# Designing a minibinder for NTA monooxygenase component B

The target is component B of a bacterial nitrilotriacetate monooxygenase: MVSPEQFRDVMARHAAGVTVVTTAGPTGYHGVTVTAFCPLSLDPPLVLVCIDRQQQSHRLLETAAGWVVNLLSRDQEFLAEQFAGRAPLADSRFSRLPHHLGPLGIPRLDGCLAWIDCRPWARYEGGDHSIFVGQVVALDLGPANDPLIYFERQYYELAW

The starting design is an 81-residue minibinder: MSRRYAKNIIKIEKELRLTREELEELIELLKELVEEYNSDDRYLMNVVVEAEPDEDDPDYVNVHIKLFLVELKEEFRERIR

Computed backbone of the complex, before any changes:
């Protein structure tokens, strides 16, 4: 039987780009750090993110009109930590974070590699997570930069 | 067209072995520092603190600290735009 520890140890070896999923809710803007992101389909254009069913972001995304997937750049590790809930001493007021609104009125974090504006398409159960499939309604590239990479439970940048 | 949002980013990362009293003192200092910098619209400051009991000595805690201080470019400061 695969233990949670074995699963986590093996999955830590899967290098992934880091995203923050942002949305607008009744009490303002919200974000959650996600490495479980996958481009899914070209026609229709779809992406997916996997969200822990116990997180507040799961409840917010269940009723959200849309969300943005923000592809983080190498110098945005502090955002990754903040939206992962690992910065308990920070003043995490979203209004202090540099952002602009996409065409769905949902925040795009400034300085990211790219932004993917999504409307809900479908949602599936996957054990302790749900798969949120979004239909891509807008895309934009941000400033040219290198990605933030998550590997072995740490953040890295590409070596050049 | 390529614009970074920060003038400067300082990252300080430390592994420490502290008593519980020393950890509490450090957290209070970090809280004051975070409040000071985040009150200034030029900066964003985050601190990550992770602590695990020492396997060999229960009087000690192994602490991993990651501190970020981001100095924003003027075009990304909400109060200035």
């Amino acid at each position: 039987m695969v233990s949670p520890e074995q699963f986590r140890d093996v999955m830590a070896r899967h290098a992934a780009g880091v995203t923050v999923v942002t949305t607008a809710g009744p009490t303002g803007y919200h974000g959650v750090t996600v490495t479980a992101f996958c481009p899914l389909s070209l026609d229709p254009p779809l992406v997916l993110v996997c969200i822990d069913r116990q997180q507040q972001s799961h409840r917010l995304l269940e009723t959200a009109a849309g969300w943005v997937v923000n592809l983080l750049s190498r110098d945005q590790e502090f955002l990754a930590e903040q939206f992962a809930g690992r910065a308990p001493l920070a003043d995490s007021r979203f209004s202090r974070l540099p952002h602009h609104l996409g065409p769905l009125g949902i925040p795009r974090l400034d300085g990211c590699l790219a932004w993917i504006d999504c409307r809900p398409w479908a949602r599936y159960e996957g054990g302790d997570h749900s798969i949120f499939v979004g239909q891509v309604v807008a895309l934009d590239l941000g400033p040219a930069n290198d990605p933030l990479i998550y590997f072995e439970r740490q953040y890295y940048e590409l070596a050049w | 067209m390529s614009r970074r949002y920060a003038k400067n980013i300082i990252k300080i990362e430390k592994e420490l072995r502290l008593t519980r009293e020393e950890l509490e003192e450090l957290i209070e200092l970090l809280k004051e520092l975070v409040e000071e910098y985040n009150s200034d619209d030029r900066y964003l400051m985050n601190v990550v603190v992770e602590a695990e009991p020492d396997e060999d000595d229960p009087d000690y805690v192994n602490v991993h600290i990651k501190l970020f201080l981001v100095e924003l470019k003027e075009e990304f400061r909400e109060r200035i735009r």

The site centers on a target helix carrying E77, F78, E81 and Q82, which meets the binder's strands. Beside it are a target loop containing L89 and a stretch running through R96 and P98. All structures and binding outcomes here are predictions, with no experimental measurements behind them.

Each trial mutates the parent sequence, meaning the best design so far, and is compared with it.

## The strands and the rim

Consider trial 1: N to Y at position 46, F to S at 68 and F to L at 76. Predicted affinity falls sharply. In the parent, strand residue N46 hydrogen bonds to the target's Q82 and F78 backbone, F68 covers target E77, F78 and E81, and helix residue F76 rests on target P98 and D110. The variant has no reliable pose. Crowding at 46 and lost packing at 68 are both plausible causes.

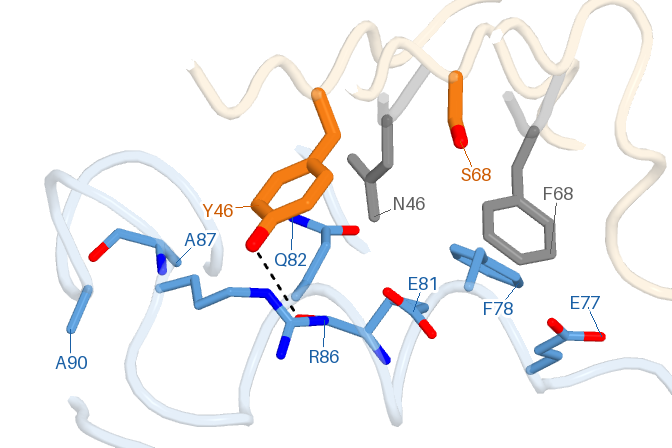
N to Y at 46 and F to S at 68 near target E77, F78, E81 and Q82, with old side chains gray, new ones orange and target residues blue. These views use one predicted model apiece and draw its polar contacts as dashes; some don't hold up in repeat predictions, and the text doesn't count them.

In trial 2, F to M at position 76 would leave predicted binding about the same. Methionine keeps the contacts with target P98 and D110, suggesting that an aromatic ring is optional here.

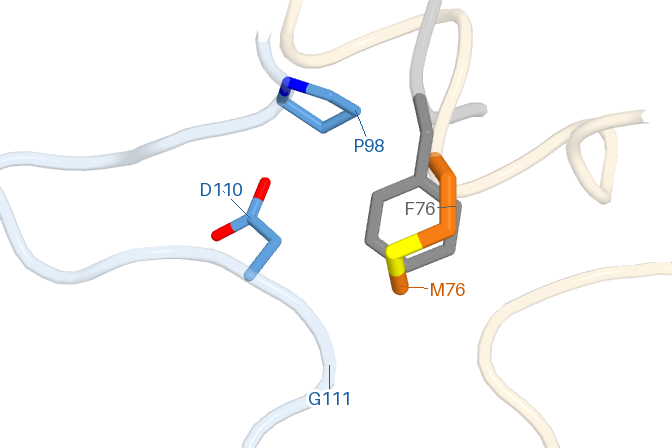
F to M at 76, beside target P98 and D110.

For trial 3, our model estimates that D to P at position 41 hardly changes binding. This loop aspartate has no lasting target contact, and proline only grazes the target's R96.

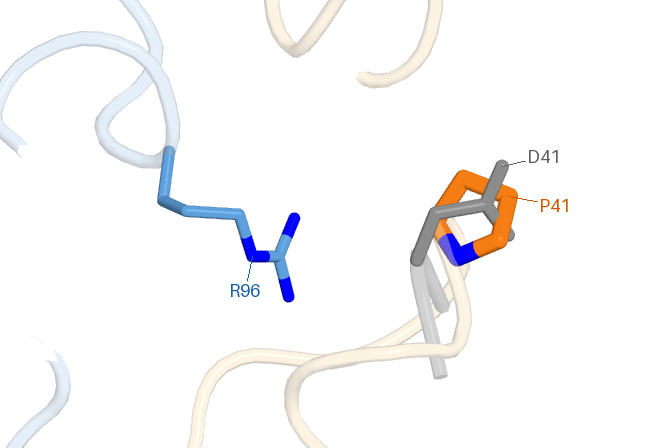
D to P at 41, beside target R96.

Trial 4 combines S to R at position 2, I to S at 9 and V to T at 34. Predicted affinity drops, and the pose becomes uncertain. The parent's S2 is free of the target, but strand residue I9 touches target D75 and helix residue V34 meets target L89. Making both more polar may weaken that packing.

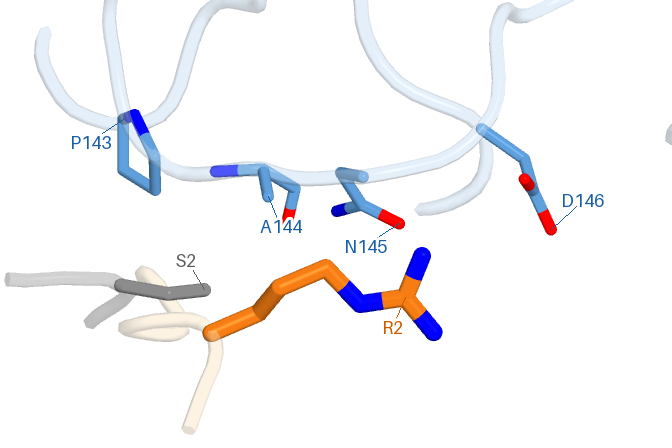
S to R at 2, overlaid on the parent's pose near target P143 and N145.

In trial 5, R to E at position 3, E to Q at 13 and F to S at 68 would make predicted binding much weaker. No dependable pose emerges. The binder's R3 only brushes target P143 and E13 has no steady contact, so suspicion falls on the loss of F68's ring, though that mutation is never tested alone.

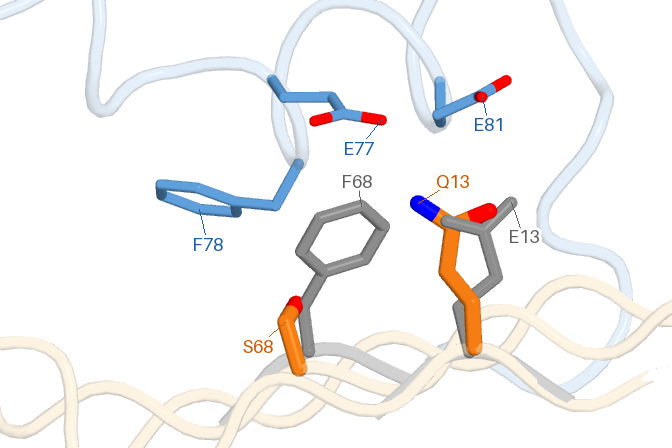
F to S at 68 and E to Q at 13, overlaid on the parent's pose near target E77, F78 and E81.

## The first helix and the N-terminal loop

Our model estimates that L to E at position 29, in trial 6, leaves binding essentially unchanged. Neither side chain on this helix engages the target. The binder's N46 loses its hydrogen bond to target Q82 at no evident cost.

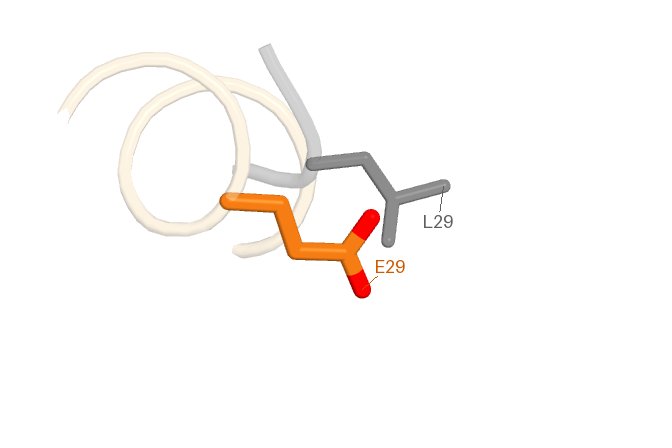
L to E at 29, with no target residue nearby.

Consider trial 7, R to E at position 4. Predicted affinity rises. The loop arginine forms a salt bridge with target D75 but also sits near the like-charged target R74. Glutamate lies against target P143 instead. Relief of repulsion may outweigh both the lost bridge and the packing lost at binder L44 and V47. This variant becomes the parent.

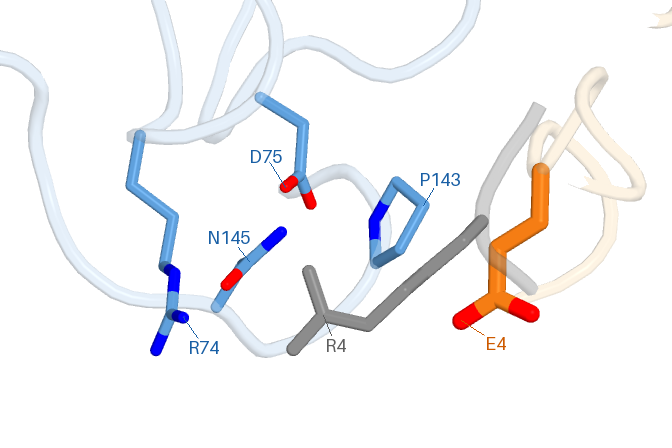
R to E at 4, among target R74, D75 and P143.

## The strands and their surroundings

In trial 8, N to R at position 46, V to F at 70 and I to R at 80 would greatly weaken predicted binding. The model cannot place the binder with confidence. The parent's I80 has no steady contact, but N46 and V70 both sit against target F78, where larger side chains may not fit.

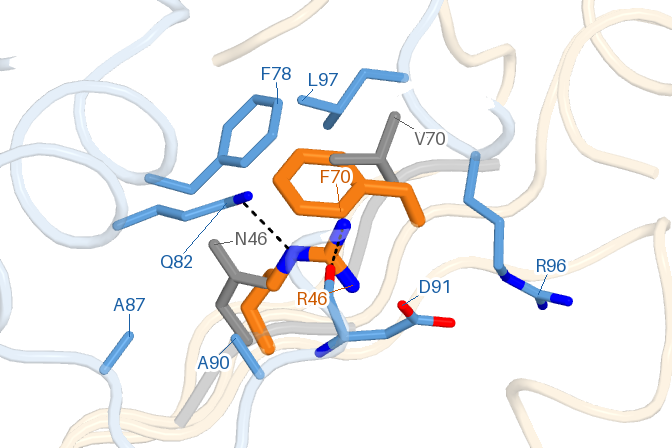
N to R at 46 and V to F at 70, near target F78, Q82 and A90.

For trial 9, our model estimates that E to A at position 36 diminishes binding. Neither residue on this helix holds a target contact, and binder L30 even gains one with target L89. The contacts do not explain the decline.

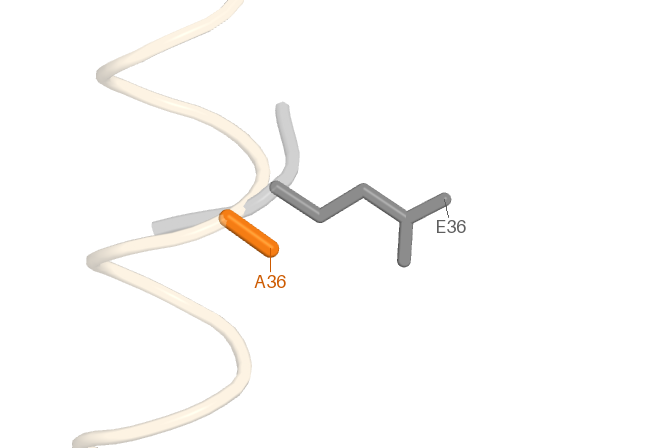
E to A at 36, with no target residue nearby.

Trial 10 brings E to H at position 4, L to Y at 44 and V to I at 48. Predicted affinity is much lower. H4 only skims target D75 and P143. Y44 keeps leucine's contact with target R96, adds F78 and L97, and hydrogen bonds to Q82. However, I48 retains only target R86, losing E81 and A87, and binder N46 loses its bond to the F78 backbone. The added bulk may shift the strand out of place.

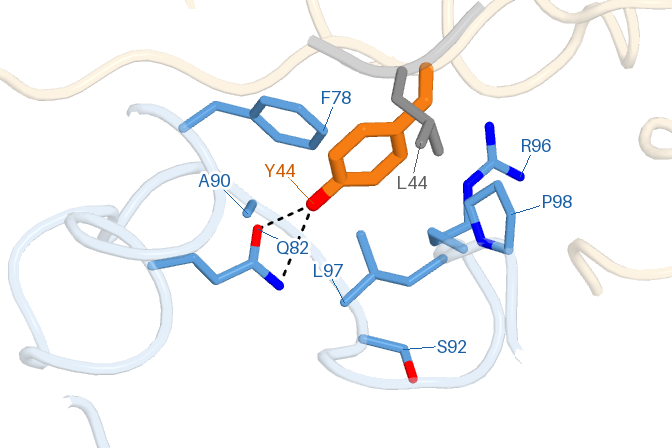
L to Y at 44, among target F78, Q82, R96 and L97.

In trial 11, Y to R at position 43, E to D at 50 and R to I at 79 would make predicted binding far weaker, with no trustworthy pose. The parent's Y43 makes a backbone hydrogen bond to target R96, E50 lightly touches target R86, and R79 has no steady contact. Arginine at 43 might be repelled by R96, but the mutations cannot be separated.

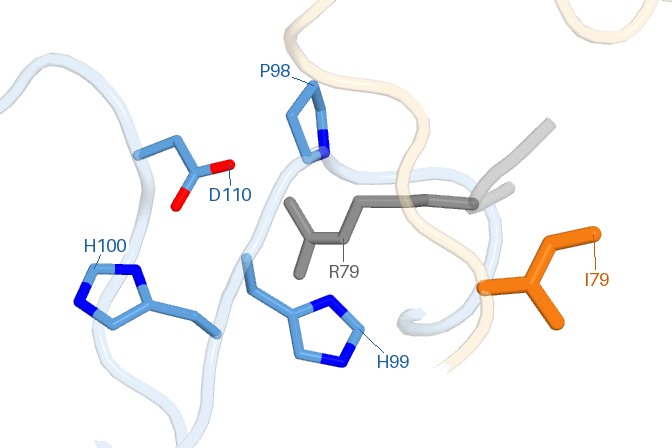
R to I at 79, near target P98, H99 and D110.

Our model estimates that trial 12, with M to D at position 1, N to Q at 46 and V to Q at 48, reduces binding. Position 1 swaps a glancing contact with target P143 for one with D75. Q46 keeps the bond to the target's F78 backbone but loses the Q82 bond and the packing on A87 and A90. Q48 hydrogen bonds to target E81 but leaves R86 and A87. The longer amides may fit less snugly.

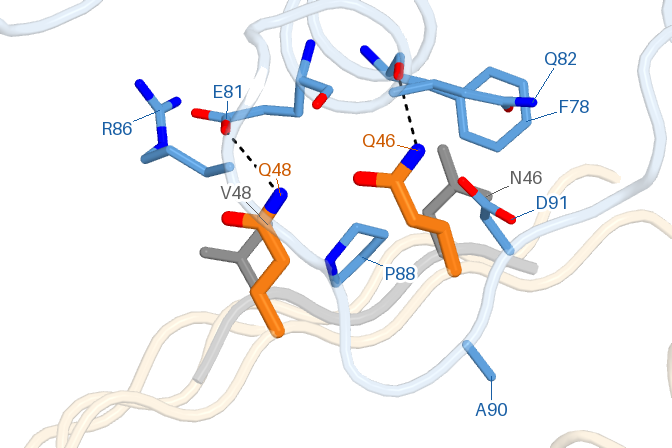
N to Q at 46 and V to Q at 48, near target F78, E81, Q82 and P88.

## The helices and the edges of the site

Consider trial 13, V to A at position 34. Predicted affinity increases. Alanine still touches target L89, while binder N38 gains a hydrogen bond to that residue's backbone and V47 regains contact with it. A smaller nonpolar side chain may let the helix settle closer. The mutation joins the parent sequence.

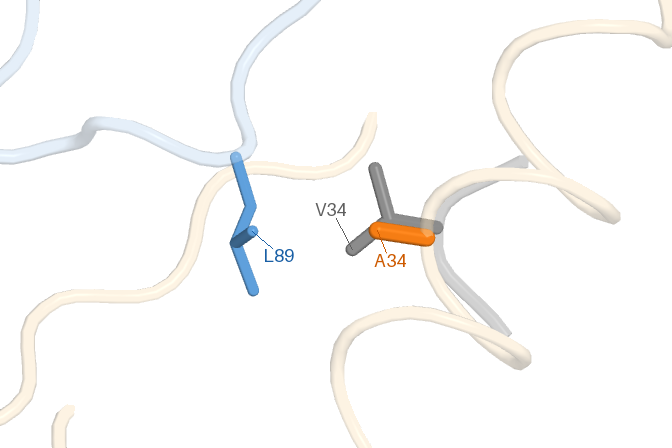
V to A at 34, beside target L89.

In trial 14, S to Y at position 2 would weaken predicted binding. Serine grazes target P143, and tyrosine merely brushes D75 and N145. Binder M1 gains contact with target R74, but N38 loses its bond to L89, so the ring may disturb the pose while adding little.

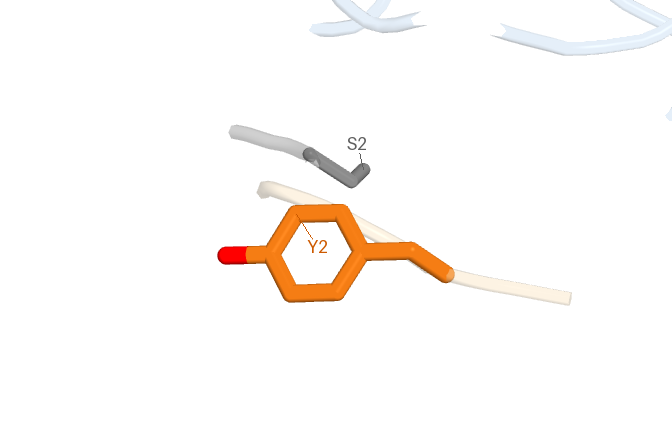
S to Y at 2, with the parent overlaid on the new pose and no target residue close enough to draw.

For trial 15, our model estimates that K to R at position 31, F to T at 76 and I to L at 80 together boost binding. R31 lies on target L89, as lysine does. T76 keeps target P98 but gives up D110, while L80 reaches target L97 and P98, which isoleucine does not. Binder N46 bonds to target Q82, and A34 leaves L89. New hydrophobic packing could explain the gain, though no mutation is isolated. All three carry forward.

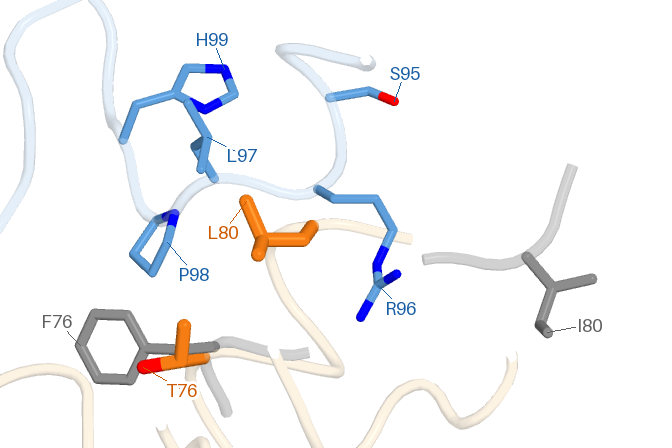
I to L at 80 and F to T at 76 near target L97 and P98, with the parent overlaid on the new pose.

Trial 16 makes N to H at position 46, E to Y at 50 and V to F at 70. Predicted affinity falls steeply, and no convincing pose remains. The parent's E50 is marginal, near target R86, but rings at 46 and 70 may crowd target F78 and disrupt the hydrogen bonds that N46 supplies.

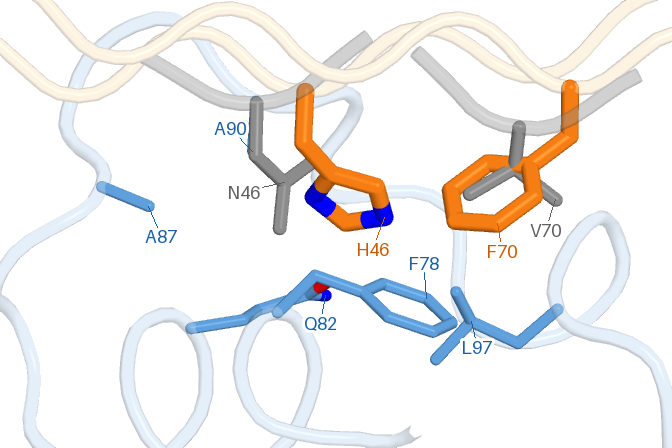
N to H at 46 and V to F at 70, near target F78, Q82 and A87.

## What this target wants from a binder

The best design comes from trial 15, carries E4, R31, A34, T76 and L80, and is predicted to bind far better than the start: MSREYAKNIIKIEKELRLTREELEELIELLRELAEEYNSDDRYLMNVVVEAEPDEDDPDYVNVHIKLFLVELKEETRERLR

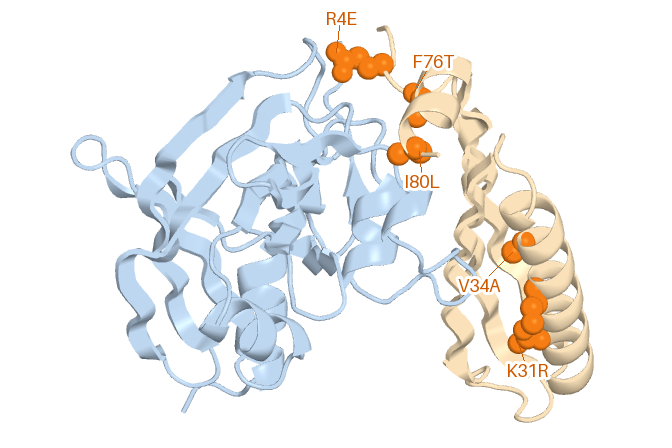
The final complex, with the target pale blue, the binder pale orange and side chains that differ from the start as orange spheres.

The predictions favor a close fit around target F78: a compact amide at binder position 46, an aromatic ring at 68 and valines at 48 and 70. Every variant altering these positions fares worse, although each carries other mutations too. Binder K11 and K66, never varied, complement target E77, with K66 also pairing with E81.

Around that center, the predictions favor glutamate over arginine at position 4, near target R74, and alanine over valine at 34, near target L89. Leucine at 80 appears to suit target L97 and P98, alongside a smaller residue at 76. In the final model, binder R3 and R79 form salt bridges with target D75 and D110.

The changes to avoid, on these predictions, are extra bulk on the strands facing F78, loss of the ring at 68, tyrosine at 2 and alanine at 36.